# Fitting a nanobody to an MBL fold metallo-hydrolase

How does a binder grip a surface where hydrocarbon side chains, charged groups and exposed backbone lie side by side? That is the problem posed by this site on an MBL fold metallo-hydrolase from Bacteroidota. All structures and binding effects described here are computed predictions, not experimental findings.

Target: MVHSLKNDSIGNFRVIETPGHSAGHISLFRERDGVLIIGDAATNMNLLTTVPGLGLPPKIFTSDQQQNIRSLQKLAGLNPSMICFGHGPVMRNTDRKFEQFAAKCVSWFNS

Starting nanobody: QVQLVESGGGSVQPGESLRLSCQASGRTFSNSVMAWYRQAPGKQRELVARIGTLGNPTYGDSAWGRFTISRDNTRNTVYLQMTSLNVEDTAVYYCNGLFLGGSPTTASADYWGRGTQVTVSS

The predicted pose of the binder on its target:
Amino acid sequence: MVHSLKNDSIGNFRVIETPGHSAGHISLFRERDGVLIIGDAATNMNLLTTVPGLGLPPKIFTSDQQQNIRSLQKLAGLNPSMICFGHGPVMRNTDRKFEQFAAKCVSWFNS
Amino acid sequence: QVQLVESGGGSVQPGESLRLSCQASGRTFSNSVMAWYRQAPGKQRELVARIGTLGNPTYGDSAWGRFTISRDNTRNTVYLQMTSLNVEDTAVYYCNGLFLGGSPTTASADYWGRGTQVTVSS
Repeated sequence: MVHSLKNDSIGNFRVIETPGHSAGHISLFRERDGVLIIGDAATNMNLLTTVPGLGLPPKIFTSDQQQNIRSLQKLAGLNPSMICFGHGPVMRNTDRKFEQFAAKCVSWFNS
Repeated sequence: QVQLVESGGGSVQPGESLRLSCQASGRTFSNSVMAWYRQAPGKQRELVARIGTLGNPTYGDSAWGRFTISRDNTRNTVYLQMTSLNVEDTAVYYCNGLFLGGSPTTASADYWGRGTQVTVSS
């Protein structure tokens, strides 16, 4: 007997496909309060120095950086209120901090 | 290039309701984070409400419980339904839109409307 999860929901969370770090990467978004479980699409800690702060995971561990940056744009559009990371502390998304970060990543990649 | 055009402002009495509209053109509206801000004379501009691409809203302290933001992607329009208005709600209301990029050649950018006046007086 094989059970599978729907790609677009898990209980109270909506599944958001966010490929880039890995081909099958997903994030989870709870619509009622704007909580985003981002996975490894971004970090809130430098993995080498442990200094807190929004960043991209190291390039050597990301299979498709261009796709990851596109996924970050999709996540920025969700208007998240709070973001939970696999690495680093939970972040409240005040003053569109996450949207600004996502825009910087696009600008950096295109320059 | 995006144009944002507000409408629906005007003068009302305390306790009445008003609906503001903001119509967008120039880029894909469904790929935007839309918002209403307001500025009263002598005050700093403040967030009233914001709405994401999937309809998740957030509200500023002044709007919570009284105002509702919504969007209609088929009409490229965001709305602000205001109820239980009082004199402290008198301000110029501005439409704001963050239109997301998502390709190497298209940057995310913020756009602002020119504003619409809301006046609440007895």

Numbering runs sequentially along each chain and follows no antibody scheme. At the start, the binder's CDR2 lies against target Arg14, Phe29 and Gly77 to Asn79, while CDR3 reaches target Gln73, Arg96, Glu99 and Asn110. Each mutant is built from, and compared with, the best design so far, called the working design.

## The Gln73 helix and its neighbouring strands

Q: True or false: Leu100His + Thr106Glu in the binder strengthens binding.

A: False; predicted binding gets weaker. In CDR3, Leu100 only grazes target Gln73 and Gly77, and histidine adds just a glancing contact with Ala76. Glu106 brushes target Gln73, whereas threonine has no steady partner. Meanwhile binder Ser108 loses its hydrogen bond to Gln73, and binder Leu54 its packing against target Arg14. The polar replacements seem to offer little in return.

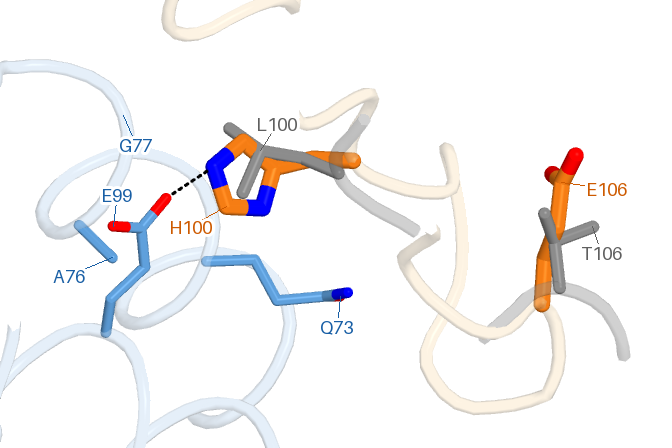
Leu100His + Thr106Glu near target Gln73, Ala76 and Gly77, with old side chains gray, new ones orange and target residues blue. These views use one predicted model apiece and draw its polar contacts as dashes; the description keeps to bonds found in a majority of the models.

Q: Does binding go down after Ile51Val + Leu54Gly?

A: Yes, it is predicted to fall sharply, and no reliable complex emerges. Binder Ile51 hardly meets target Asn79, but Leu54 rests against target Arg14 and Leu78. Removing that leucine side chain is a plausible cause, although the two replacements are not separated.

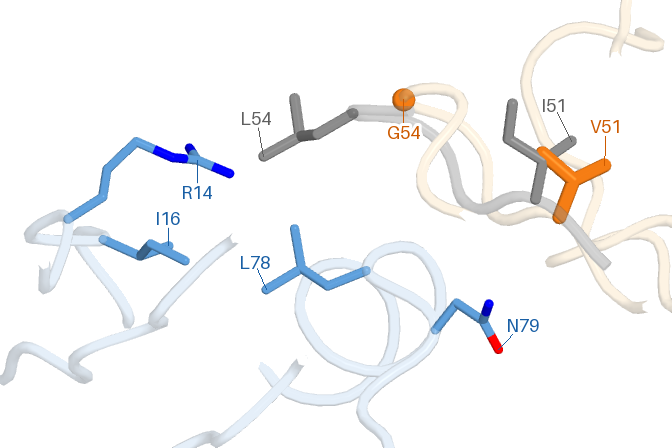
Ile51Val + Leu54Gly beside target Arg14, Ile16, Leu78 and Asn79.

Q: Could Asn56Ser + Ser108Val boost binding?

A: No, predicted binding stays about level. In CDR2, Ser56 keeps asparagine's contact with target Phe29 and its backbone hydrogen bond to Asn79, but trades a bond to the Asn79 backbone for one to the Glu31 backbone. In CDR3, Val108 exchanges serine's hydrogen bond to target Gln73 for packing against Ala103. Despite new hydrogen bonds from binder Thr58 and Gly101, the changes appear to cancel, and neither replacement is kept.

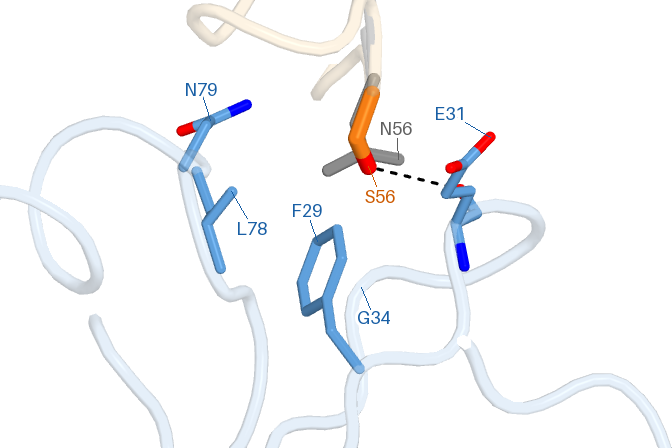
Asn56Ser among target Phe29, Glu31, Gly34 and Asn79.

## The loops bearing target Asn79 and Arg96

Q: How would you characterise the outcome of Arg50Glu + Leu98Tyr + Asp110Phe?

A: Predicted binding is severely impaired. Binder Arg50 lies against target Asn79 and Arg96, so reversing its charge might relieve repulsion. However, phenylalanine cannot make Asp110's salt bridge to Arg96, and tyrosine adds bulk where Leu98 meets target Glu99. Either could be costly, but the mutant's placement is too uncertain to tell.

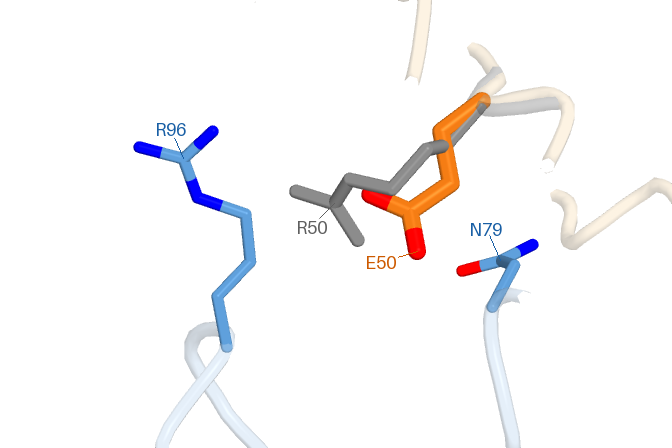
Arg50Glu near target Asn79 and Arg96, with the mutant laid onto the working design's pose.

Q: If the working design acquires Gly52Phe + Ser103Val, which way does binding move?

A: Steeply downward in the prediction, with no dependable binding geometry. Gly52 in CDR2 skims target Gly77, Leu78 and Asn79, where a ring may have no room. Ser103 in CDR3 has only faint contact with target Arg70 and Asn110, and its share of the loss is unknown.

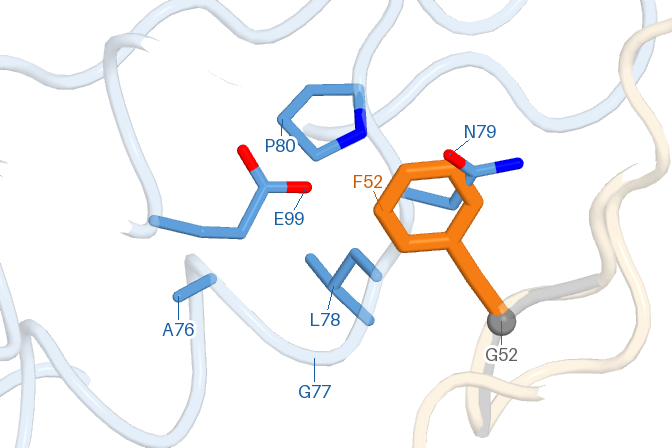
Gly52Phe beside target Gly77, Leu78 and Asn79.

Q: Is there any binding benefit from Gly52Val + Leu98Pro?

A: None; it is a large predicted liability, and the binder cannot be placed reliably. Branched valine may crowd the same target stretch around Leu78. Proline removes the leucine that meets target Glu99 and could also distort the CDR3 backbone.

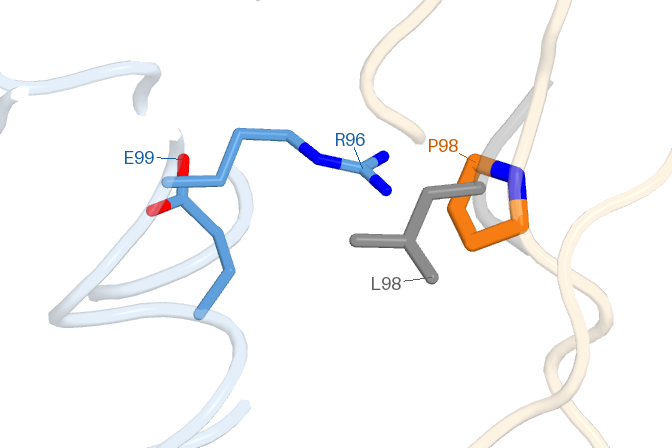
Leu98Pro near target Arg96 and Glu99, with the mutant superimposed on the working design's pose.

Q: True or false: Arg50Lys + Gly52Ser + Leu98Tyr strengthens binding.

A: False; modelled binding is much weaker, again without a convincing complex. Lysine keeps the positive charge near target Arg96, and serine is small. Even serine may be too large at binder position 52, though tyrosine beside target Glu99 or the loss of arginine's shape could also be responsible.

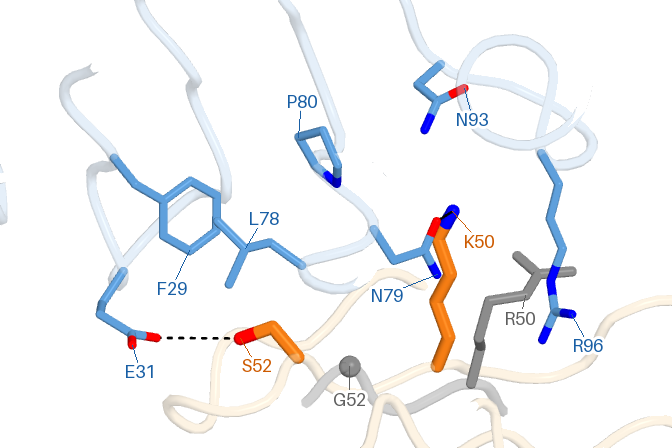
Arg50Lys + Gly52Ser near target Leu78, Asn79 and Arg96.

## The helical face and the Phe29 patch

Q: Does binding drop with Thr53Ile + Pro104Tyr + Asp110Glu?

A: Yes, it is predicted to drop. Binder Ile53 keeps the backbone-to-backbone hydrogen bond with target Gly77 but lacks threonine's side-chain bond, and binder Asn56 loses its bond to the target Asn79 backbone. Yet Tyr104 gains packing against target Gln66, Ile69 and Phe109, Glu110 preserves the salt bridge, and other contacts appear. This mixed picture does not readily explain the decline.

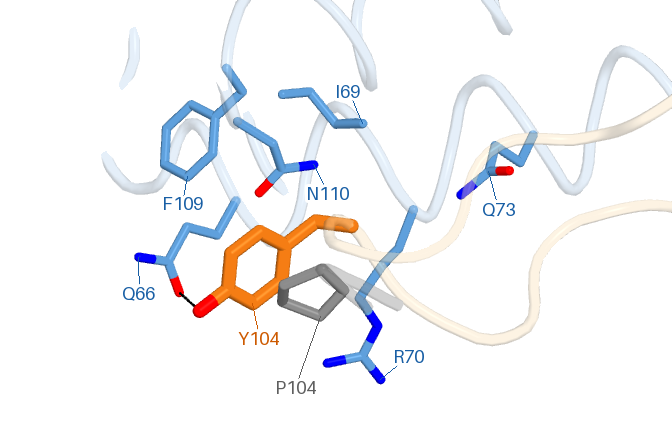
Pro104Tyr beside target Gln66, Ile69, Phe109 and Asn110.

Q: Could Leu100Ile + Thr106Val tighten the binder's hold?

A: Yes, predicted binding improves, and this mutant becomes the working design. Ile100 settles against target Gln73 and Gly77, which leucine only grazes, suggesting that branching nearer the backbone suits this helix. The binder's new Val106 lightly touches target Gln73 and the target's own Val106. Gln73 now hydrogen-bonds to the backbone of binder Ser103 instead of to Ser108.

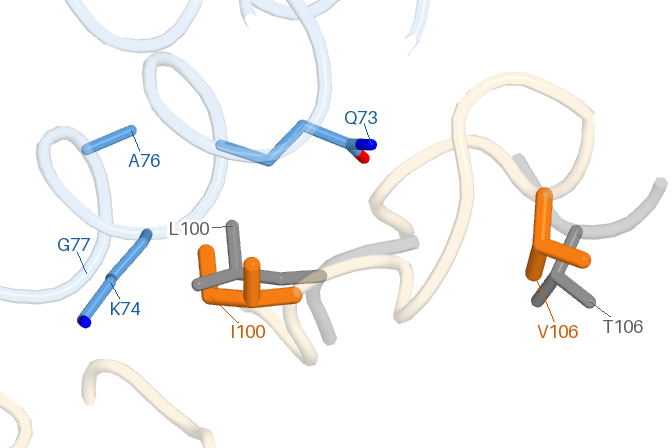
Leu100Ile + Thr106Val near target Gln73, Ala76 and Gly77.

Q: What is the binding outcome of Pro57Tyr + Ser108His?

A: Computed binding is greatly impaired. Binder position 57 just brushes target Asn79 with either side chain, while His108 gains packing against target Ala103 in place of serine's slight contact with Gln73. These contacts do not account for the loss. Proline's rigid ring may help to shape CDR2.

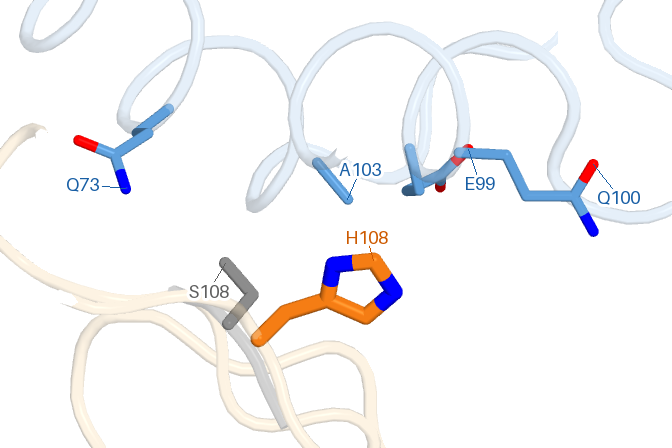
Ser108His among target Gln73, Glu99, Gln100 and Ala103.

Q: Suppose the working design takes on Asn56His + Tyr59Phe + Gly101Pro. Where does binding go?

A: Upward, by prediction, and all three replacements are carried forward. His56 retains contact with target Phe29 and the backbone bond to Asn79. Its ring, able both to pack and to hydrogen-bond, also meets target Asp33 and Gly34 and bonds to Ser81 and the Glu31 backbone, in place of the Asn79 backbone. Binder position 59 still has no steady partner, and position 101 still grazes target Gln73. Histidine looks the likeliest contributor, but CDR3 contacts shift too, perhaps through Pro101.

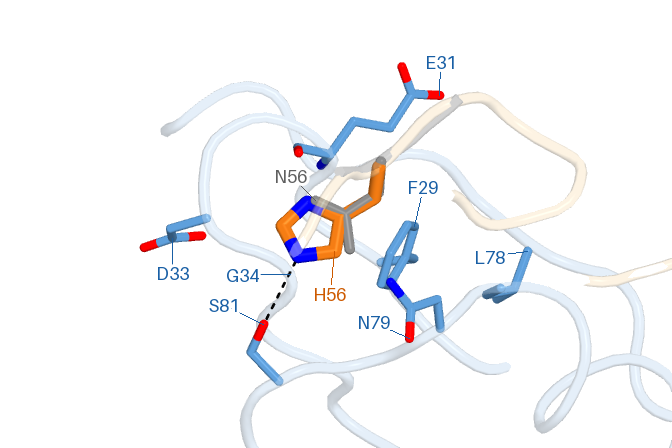
Asn56His among target Phe29, Glu31, Asp33, Gly34, Asn79 and Ser81.

Q: Does Thr53Ile + Ser103Gly + Pro104Ile bring any benefit?

A: Yes, a predicted benefit, and all three join the working design. By now binder Pro104 lies against target Gln66, Ile69, Arg70 and Phe109. Isoleucine keeps these partners, reaches target Val106 and makes a backbone hydrogen bond to Asn110, so it may fill this partly hydrophobic patch better. Ile53 and Gly103 preserve backbone bonds to target Gly77 and Gln73, respectively, and binder Ala107 gains packing against target Ala103 and Val106. Thr53Ile also occurs in a weaker mutant, so its own effect remains unclear.

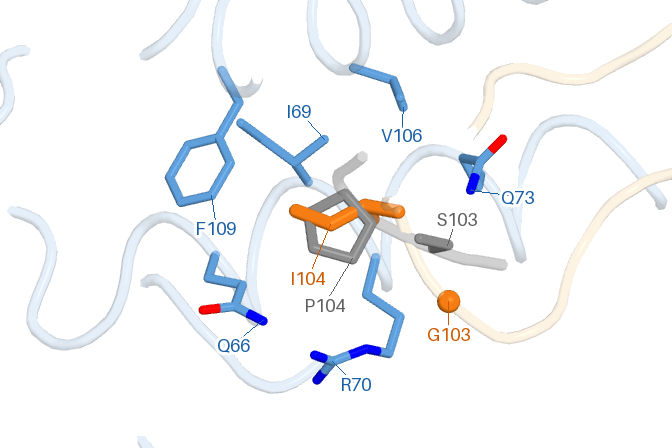
Ser103Gly + Pro104Ile beside target Gln66, Ile69, Arg70, Gln73, Val106 and Phe109.

## The base of CDR3 and the flank of CDR2

Q: True or false: His56Ser + Thr58His + Asp110Tyr strengthens binding.

A: False; predicted binding is far weaker. Ser56 gives up histidine's contacts with target Asp33, Gly34 and Ser81, and His58 loses threonine's hydrogen bond to target Asn79. Tyr110 leans against target Arg96 but cannot pair with its charge. Any of these losses could contribute, and new contacts elsewhere apparently fail to compensate.

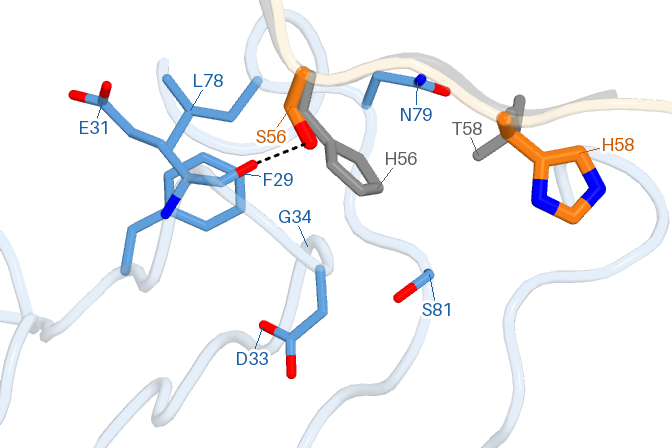
His56Ser + Thr58His near target Phe29, Asp33, Asn79 and Ser81.

Q: Does binding fall after Gly52Tyr + Asn96Tyr + Gly102Tyr?

A: Yes, it is expected to fall heavily, and no trustworthy pose remains. Binder Gly52, Asn96 and Gly102 lightly touch target Gly77 to Asn79, Arg96 and Arg70, respectively. Three large rings may overcrowd the interface or bend the loops, since light contact need not mean spare room.

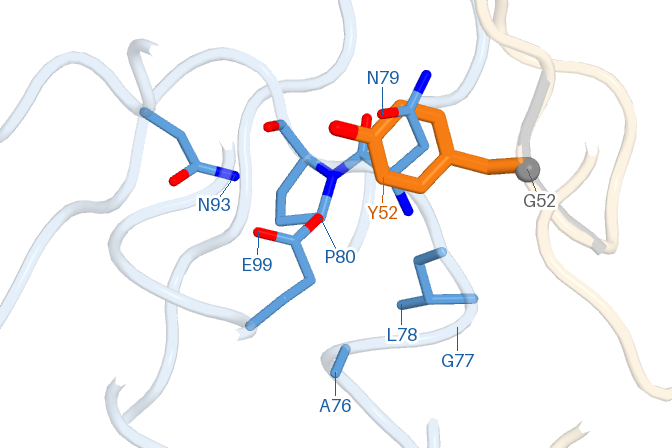
Gly52Tyr near target Gly77, Leu78 and Asn79, with the mutant overlaid on the working design's pose.

Q: Could Ile104Leu + Asp110Trp raise affinity?

A: No, predicted affinity is much lower. Leu104 keeps all of isoleucine's target partners, whereas Trp110 replaces the salt bridge to target Arg96 with packing alone. Binder Gly103 and Thr105 also lose their backbone bonds to the target. The missing charge is the stronger suspect, though leucine's shape could unsettle the loop.

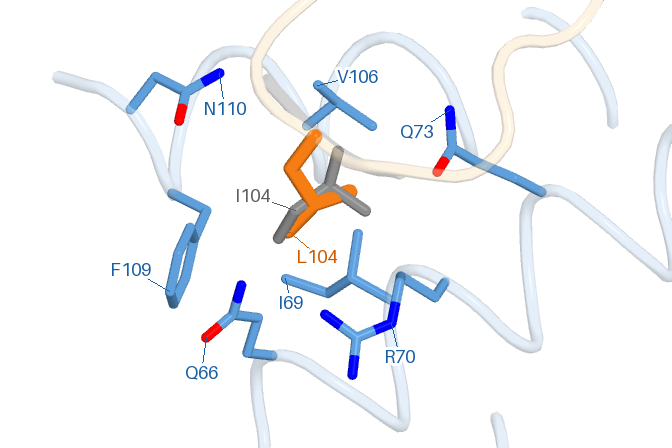
Ile104Leu among target Gln66, Ile69, Arg70, Val106 and Phe109.

Q: How does binding fare with Pro57Asn + Ser108Thr?

A: It is predicted to be strongly impaired. Asn57, like proline, only skims target Asn79, and Thr108 turns a faint contact with target Gln73 into a hydrogen bond. However, binder Ile100, Ile104 and Thr105 lose contacts with target Gly77, Arg70 and Asn110, respectively. A change in loop shape is plausible, and either replacement could cause it.

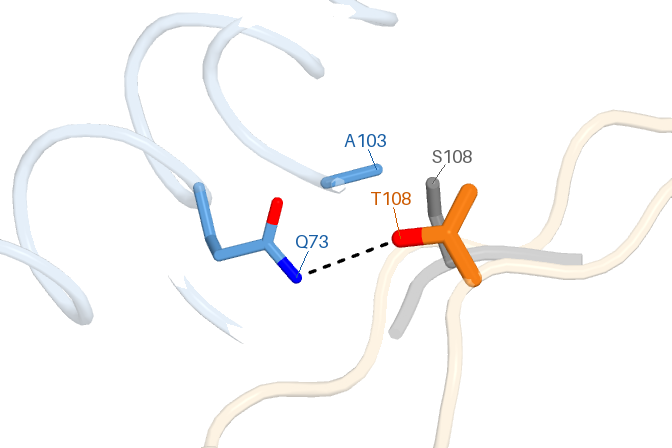
Ser108Thr near target Gln73 and Ala103.

## What this target wants from a binder

The best design carries Thr53Ile + Asn56His + Tyr59Phe + Leu100Ile + Gly101Pro + Ser103Gly + Pro104Ile + Thr106Val. It is predicted to bind far better than the starting nanobody, with a confidently modelled interface.

Final nanobody: QVQLVESGGGSVQPGESLRLSCQASGRTFSNSVMAWYRQAPGKQRELVARIGILGHPTFGDSAWGRFTISRDNTRNTVYLQMTSLNVEDTAVYYCNGLFIPGGITVASADYWGRGTQVTVSS

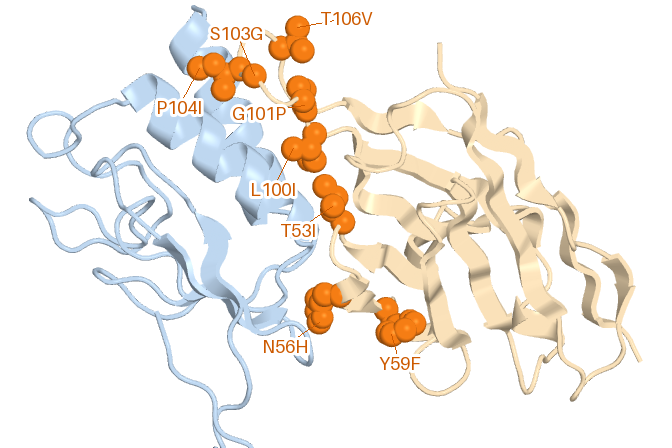
The whole final complex, with the target pale blue, the binder pale orange and side chains that differ from the start as orange spheres.

In CDR3, the predictions favor branched hydrophobic side chains against the target's helices: Ile100 on target Gln73, Ala76 and Gly77, and Ile104 on the patch around target Ile69, Val106 and Phe109, with binder Ala107 packing alongside. Backbone hydrogen bonds from binder positions 103 and 105 engage target Gln73 and Asn110. An acidic side chain is favored at binder position 110, opposite target Arg96.

In CDR2, they favor histidine at position 56 to combine packing and hydrogen bonding around target Phe29 and Ser81. Binder Leu54 covers target Arg14 and Leu78, Thr58 bonds to target Asn79, and the backbone at position 53 pairs with target Gly77.

The predictions argue against aromatic residues at binder position 110, stripping the Leu54 side chain, polar replacements at positions 100 and 106 together, and replacing Gly52, Pro57 or Leu98. Because every mutant combines replacements, each preference for a single position remains an inference.